Researcher: The target is a gamma-butyrobetaine hydroxylase-like N-terminal domain-containing protein, possibly just one domain of it.

Target: MLSNDLASAGVSAMPSPPKLRQLERRETDMVLRWKDDSEHTLTYVEMRYWCPCANCKPRREVASRAKALRDEIDRLRNEKPKAENVGGYGIRFTFNSGCNSGIWSTDRLHAIATGSPEPDSL

Starting nanobody: DVQLVESGGGLVHPGGSLRLSCAASGRSISRYAVGWFRQAPGKDREFVAAITGLFGSTYYADSVQGRFTISRDNDKNSVYLQMNSLKPEDTAVYYCAARRGSSISIRPEEYDYWGRGTQVTVSS

This is the structural model for those sequences.
């Protein structure tokens, strides 16, 4: 039995996202470096759009409201958020001129960076 | 899946301009980040420029900043690279690449879809 080939060809459920190795905050974006050596640059405007807070999440669910949210964020383009650790596994990103209550898991950051289908279910 | 086809390469004198096109088919790339990479003979493929999907934020390698402009036209499912003030050092095969997600990367291995490339030669 060639079990190595069969084991390597086996299909598992969605792999767990890699753990975050480094988060480098820059003026308009941040660089996310993961323990699997992948690297993503994510702008603060795209983070602001995907804020998980109770005010922003429903706005993404209806096309006209999502457009209004995008237009609002375009006016805020240069805002660098404050970042605070919450509970050791979450990060609060606070946009003083907009949303100030979003708490992000590193799994959500990875999902947004990589285009997972349903980031709001995280 | 997404197929990418580059066009617009050619031979140009130093100081000249070229406009590269990356036409996508199979699927809309409006939500994809799109990058341009280039590879000169004997060198590794290197990042040139990228544009995000939702807000169209642009990124450039230091070597091309101020000379190259990336843009997108979602109605034509296309991304462009306007290359001005071309130098012999810009001679390379230029590749268009796309990735899903709200981020870009300077690393070629982070891109899922690639075109076959278009040659740009800057020479007297």
């Amino acid at each position: 039995m060639l079990s190595n080939d069969l084991a390597s060809a086996g299909v598992s459920a969605m792999p767990s996202p890699p753990k975050l190795r480094q988060l480098e905050r820059r003026e308009t974006d941040m660089v996310l470096r993961w323990k699997d050596d992948s690297e993503h640059t994510l702008t603060y405007v795209e983070m602001r759009y995907w804020c998980p807070c109770a005010n922003c999440k429903p706005r993404r669910e209806v096309a006209s409201r999502a457009k209004a949210l995008r237009d609002e964020i375009d006016r805020l383009r240069n805002e660098k958020p404050k970042a605070e650790n919450v509970g050791g596994y979450g990060i609060r990103f606070t946009f003083n001129s907009g949303c100030n209550s979003g708490i992000w898991s590193t799994d959500r950051l990875h999902a947004i960076a990589t285009g997972s289908p349903e980031p709001d279910s995280l | 899946d997404v197929q990418l086809v580059e066009s617009g390469g050619g031979l140009v004198h130093p100081g000249g301009s070229l406009r590269l096109s990356c036409a996508a088919s199979g699927r809309s790339i409006s939500r994809y980040a799109v990058g341009w990479f280039r590879q000169a003979p004997g060198k590794d493929r290197e990042f040139v420029a990228a544009i995000t999907g939702l807000f169209g934020s642009t990124y450039y390698a230091d070597s091309v900043q101020g000379r190259f402009t990336i843009s997108r036209d979602n109605d034509k499912n296309s991304v462009y690279l306007q290359m001005n003030s071309l130098k012999p050092e810009d001679t390379a095969v230029y590749y268009c690449a796309a990735r899903r997600g709200s981020s870009i990367s300077i690393r070629p291995e982070e891109y899922d879809y690639w075109g076959r490339g278009t040659q740009v030669t800057v020479s007297s």

Where is the site?

Modeller: Numbering sequentially along each chain, the nanobody's CDR2 meets a helical patch around target Glu46, Tyr49 and Ile73. CDR3 follows the strand bearing Thr41 and reaches Ala113. Every structure and outcome here is computed, not measured.

Researcher: In the first round, is L54I worse at binding than the starting design, our baseline?

Modeller: No, it is predicted to be equivalent, so Leu54 stays. This CDR2 leucine packs against target Glu46 and Tyr49. Isoleucine keeps Tyr49 and trades Glu46 for Arg70, apparently an even exchange.

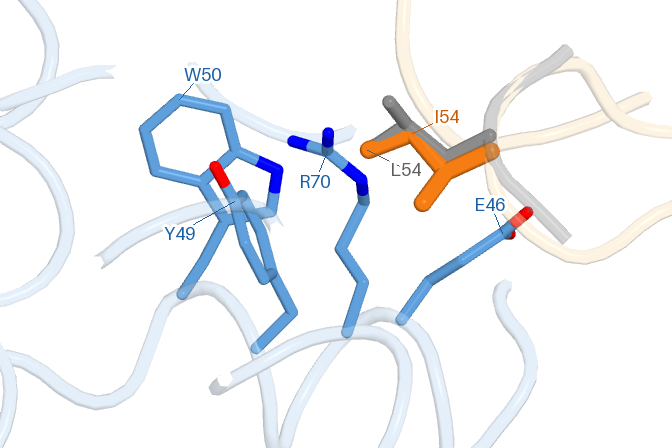
L54I beside Glu46, Tyr49 and Arg70, with the old side chain gray, the new one orange and target residues blue. Each close-up shows one of several predicted models, with close polar atoms joined by dashes; some don't hold up in repeat predictions, and the text doesn't count them.

Researcher: How does S103G, in CDR3, compare?

Modeller: It is predicted to bind more tightly and becomes the baseline. Serine lies against target His40, Thr41, Leu42 and Ala113, hydrogen-bonding to Ala113's backbone. Glycine gives up that packing and bonds to Ala113 through its own backbone, suggesting that a close main-chain approach suits this spot.

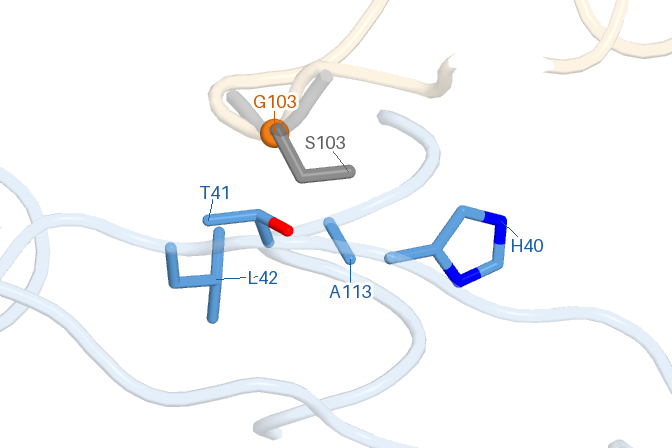
S103G with target His40, Thr41, Leu42 and Ala113.

Researcher: Does F55W+G103R bring stronger binding?

Modeller: No, predicted binding weakens sharply, with no reliable pose. Phe55 in CDR2 normally nestles among target Val45, Glu46, Tyr49, Arg70, Ile73 and Asp74. Tryptophan might crowd that patch, or arginine might obstruct the approach to Ala113. The pair cannot tell us which.

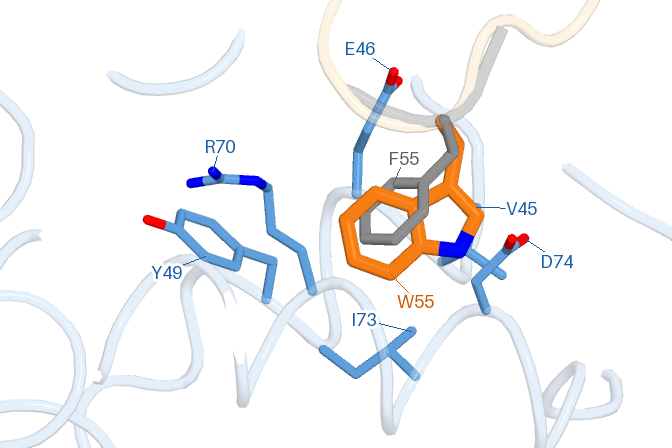
F55W laid onto the earlier pose, near target Val45, Tyr49 and Ile73.

Researcher: Which way does T52R+F55V shift affinity?

Modeller: Likely far downward, and the placement is again uncertain. Thr52 in CDR2 hydrogen-bonds to target Glu46. Arginine offers a complementary charge but may be too long, while valine probably cannot fill the phenyl ring's space.

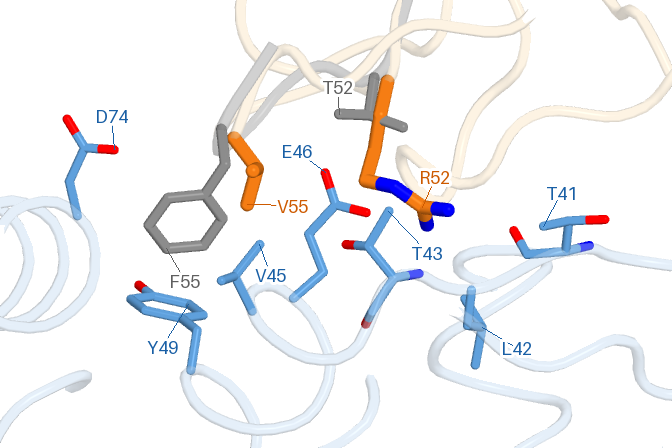
T52R+F55V laid onto the earlier pose, near target Val45, Glu46 and Tyr49.

Researcher: Is R107K an upgrade or a downgrade?

Modeller: A sideways move in the predictions, so Arg107 stays. In CDR3, it hydrogen-bonds to target Asp37's backbone and forms a salt bridge with Glu39. Lysine keeps the hydrogen bond but only rests against Glu39, so the bridge seems dispensable.

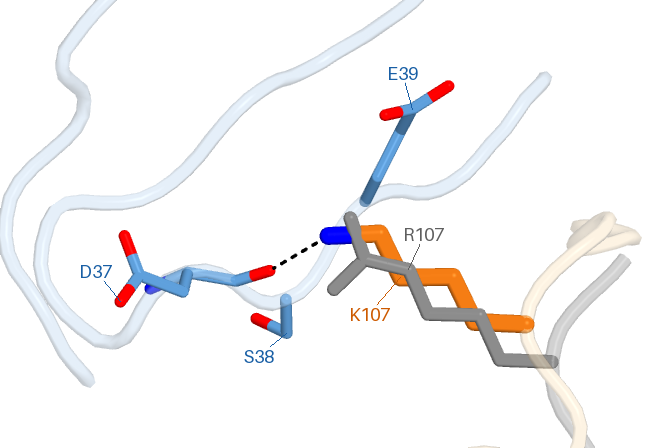
R107K with target Asp37, Ser38 and Glu39.

Researcher: Would you expect I104V+R107S to help?

Modeller: No, modelled engagement seems unaffected, and the baseline stands. At CDR3 position 104, valine keeps isoleucine's backbone bond to target Thr41 but loses its packing. Ser107 makes no lasting contact, again suggesting that Arg107 contributes little.

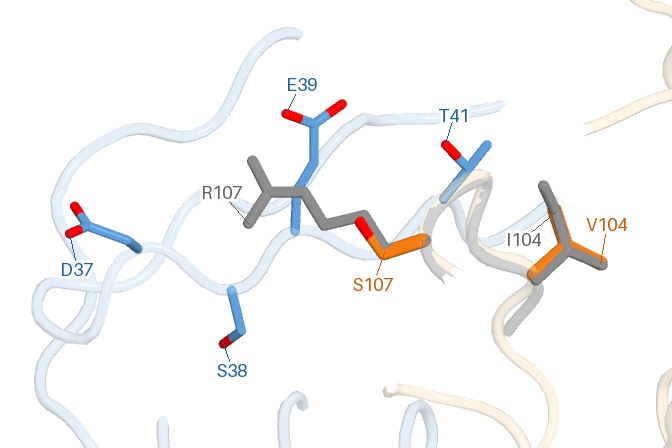
I104V+R107S with target Asp37, Glu39 and Thr41.

Researcher: Is R31H+S102G worse?

Modeller: No, it is predicted to be equivalent and is not kept. Histidine removes a CDR1 positive charge near target Arg70. Gly102 retains serine's backbone bond to target Ile112 but loses its packing and its hydrogen bond to Trp50. The binder's Thr52 also loses its bond to Glu46. Reduced repulsion might offset these losses, or both edits may matter little.

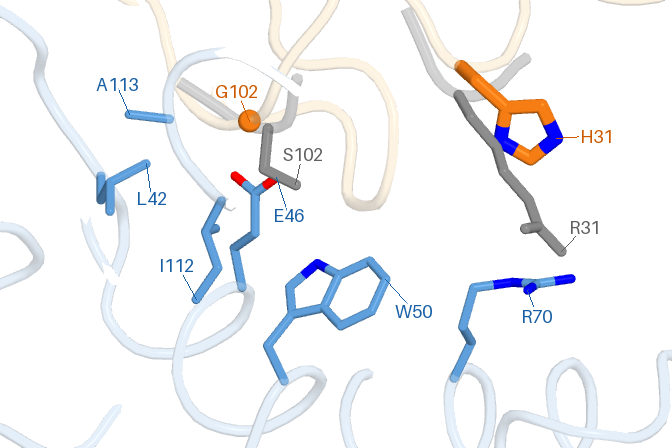
R31H+S102G with target Glu46, Trp50, Arg70 and Ile112.

Researcher: Describe how I104R binds against the baseline.

Modeller: Much more weakly, by prediction. Arginine keeps both the backbone bond and the packing with target Thr41, so those do not explain it. However, Tyr59 in CDR2 loses its hydrogen bond and packing with target Asp29. The long, charged side chain may disturb that neighbouring contact.

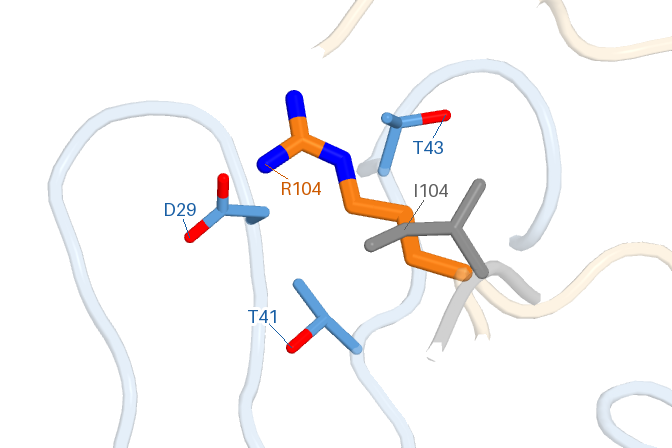
I104R with target Asp29, Thr41 and Thr43.

Researcher: Does F55S+I104L strengthen binding?

Modeller: No, computed binding falls steeply and no dependable pose emerges. Serine removes the ring from the helical patch, and leucine changes the branching beside target Thr41. I suspect the lost ring, but neither edit is isolated.

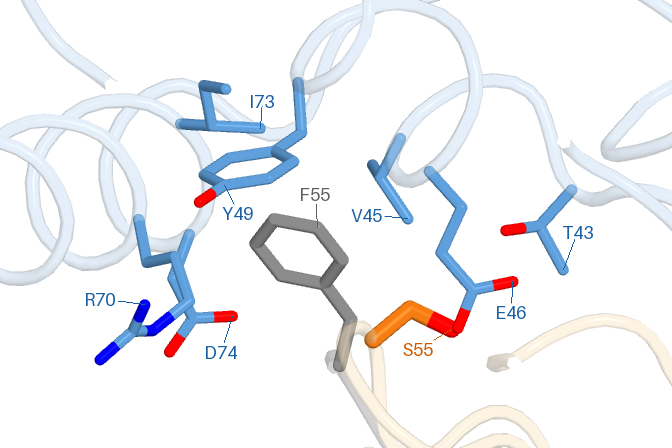
F55S laid onto the earlier pose, near target Val45, Tyr49 and Ile73.

Researcher: Which direction does G53K move affinity?

Modeller: Likely upward, making this the new baseline. Like glycine, this CDR2 lysine only grazes target Glu46, so direct contact does not explain the gain. Elsewhere, the binder's Gly101 gains a backbone bond with target Thr114, and its Arg31 no longer sits near Arg70. The loops may settle differently, or the charge may suit this acidic site.

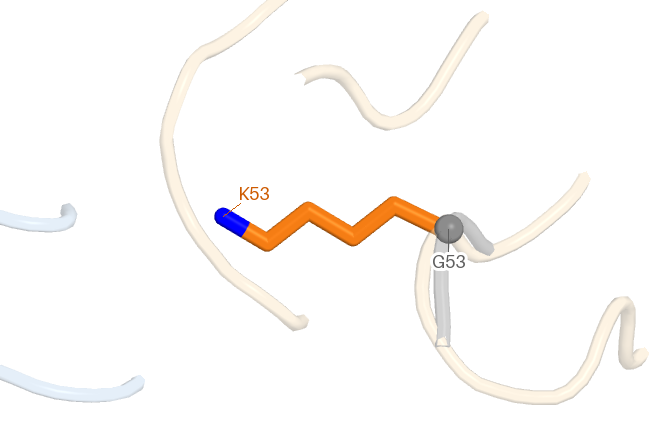
G53K, with no target residue close enough to draw.

Researcher: Is E110D an upgrade or a downgrade?

Modeller: Neither, as modelled, so Glu110 stays. This CDR3 glutamate packs against and hydrogen-bonds to target His40, which the shorter aspartate hardly reaches. The binder's Ser105 and Arg107 also lose bonds to the target backbone, suggesting that this end of the interface is forgiving.

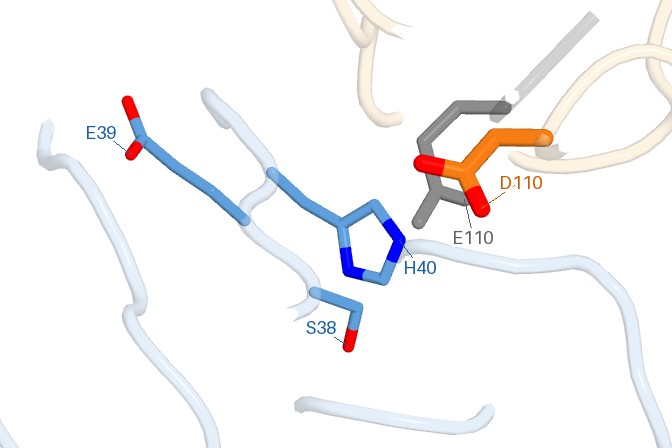
E110D with target Ser38, Glu39 and His40.

Researcher: Should L54S+F55L help engagement?

Modeller: No, it should hinder it severely. Ser54 adds hydrogen bonds to target Glu46 and Trp50. Leu55 still touches Val45, Tyr49, Arg70 and Ile73 but no longer packs against Glu46 or Asp74. The new polar contacts apparently cannot repay the lost hydrophobic bulk, though either edit could be responsible.

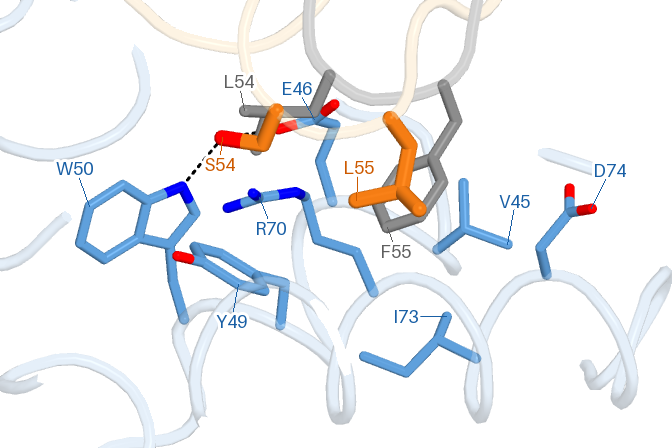
L54S+F55L with target Glu46, Tyr49, Trp50 and Ile73.

Researcher: Is R99L+I104V worse than the baseline?

Modeller: No, it is predicted to be better, and both edits carry forward. Arg99 in CDR3 hydrogen-bonds to target Ala113's backbone, whereas leucine only brushes that area. Val104 keeps its backbone bond and packing with Thr41. The binder's Glu110 gains contacts with target Ser38 and Glu39, so CDR3 may seat better.

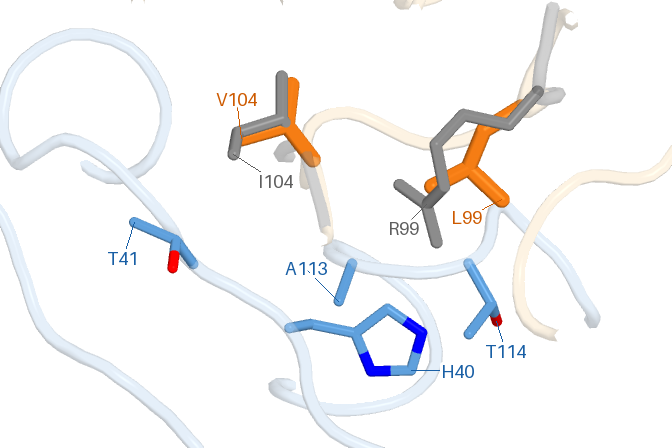
R99L+I104V with target His40, Thr41, Ala113 and Thr114.

Researcher: How does S57R compare?

Modeller: It is expected to bind just as the baseline does, so Ser57 stays. This CDR2 serine scarcely meets target Thr43 and Val45. Arginine packs against both, forms a salt bridge with Asp74 and hydrogen-bonds to Arg77's backbone. The cost of ordering and desolvating it may cancel those gains.

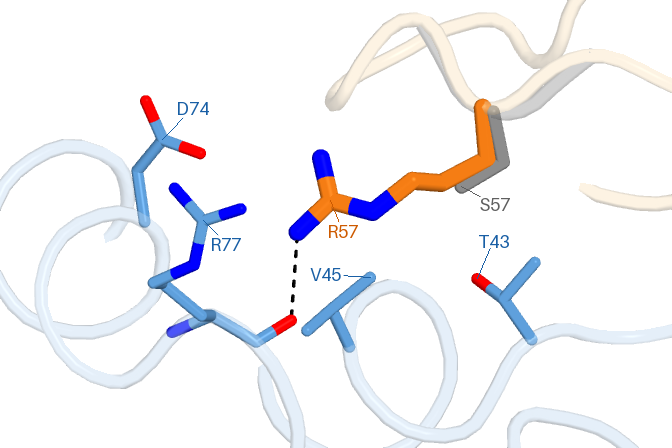
S57R with target Thr43, Val45, Asp74 and Arg77.

Researcher: Does V104I bring stronger binding?

Modeller: No, predicted binding matches the baseline, and Val104 stays. Both residues pack against target Thr41 and keep the backbone bond. This points to R99L as the main source of the earlier pair's gain.

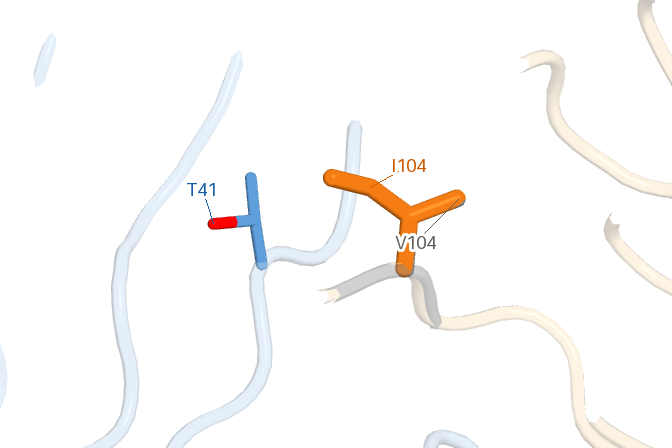
V104I with target Thr41.

Researcher: Which design is best overall?

Modeller: The one carrying G53K+R99L+S103G+I104V, predicted to bind far better than the start, with a confidently modelled interface.

Final design: DVQLVESGGGLVHPGGSLRLSCAASGRSISRYAVGWFRQAPGKDREFVAAITKLFGSTYYADSVQGRFTISRDNDKNSVYLQMNSLKPEDTAVYYCAALRGSGVSIRPEEYDYWGRGTQVTVSS

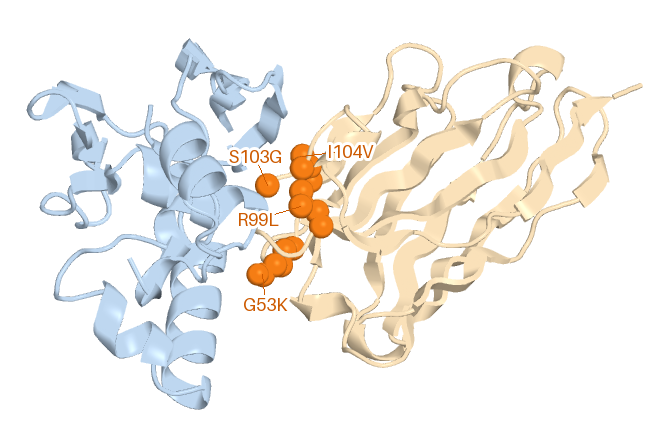
The final complex, with the target pale blue, the binder pale orange and side chains that differ from the start as orange spheres.

Researcher: What does this target want from a binder?

Modeller: The predictions favor hydrophobic CDR2 side chains on the helical patch: leucine or isoleucine at 54 and phenylalanine at 55. Every variant replacing Phe55 fares much worse, although each carries another edit. Thr52 and Tyr59 supply hydrogen bonds to target Glu46 and Asp29.

In CDR3, they favor backbone bonding from positions 101 to 104 to target Thr114, Ile112, Ala113 and Thr41, with glycine at 103 and valine or isoleucine at 104. Lys53 and Leu99 are preferred despite little direct contact, while 57, 107 and 110 tolerate the changes tried.

They argue against arginine at 104 and, less certainly, at 52 or 103, and against trading CDR2's hydrophobic packing for extra hydrogen bonds.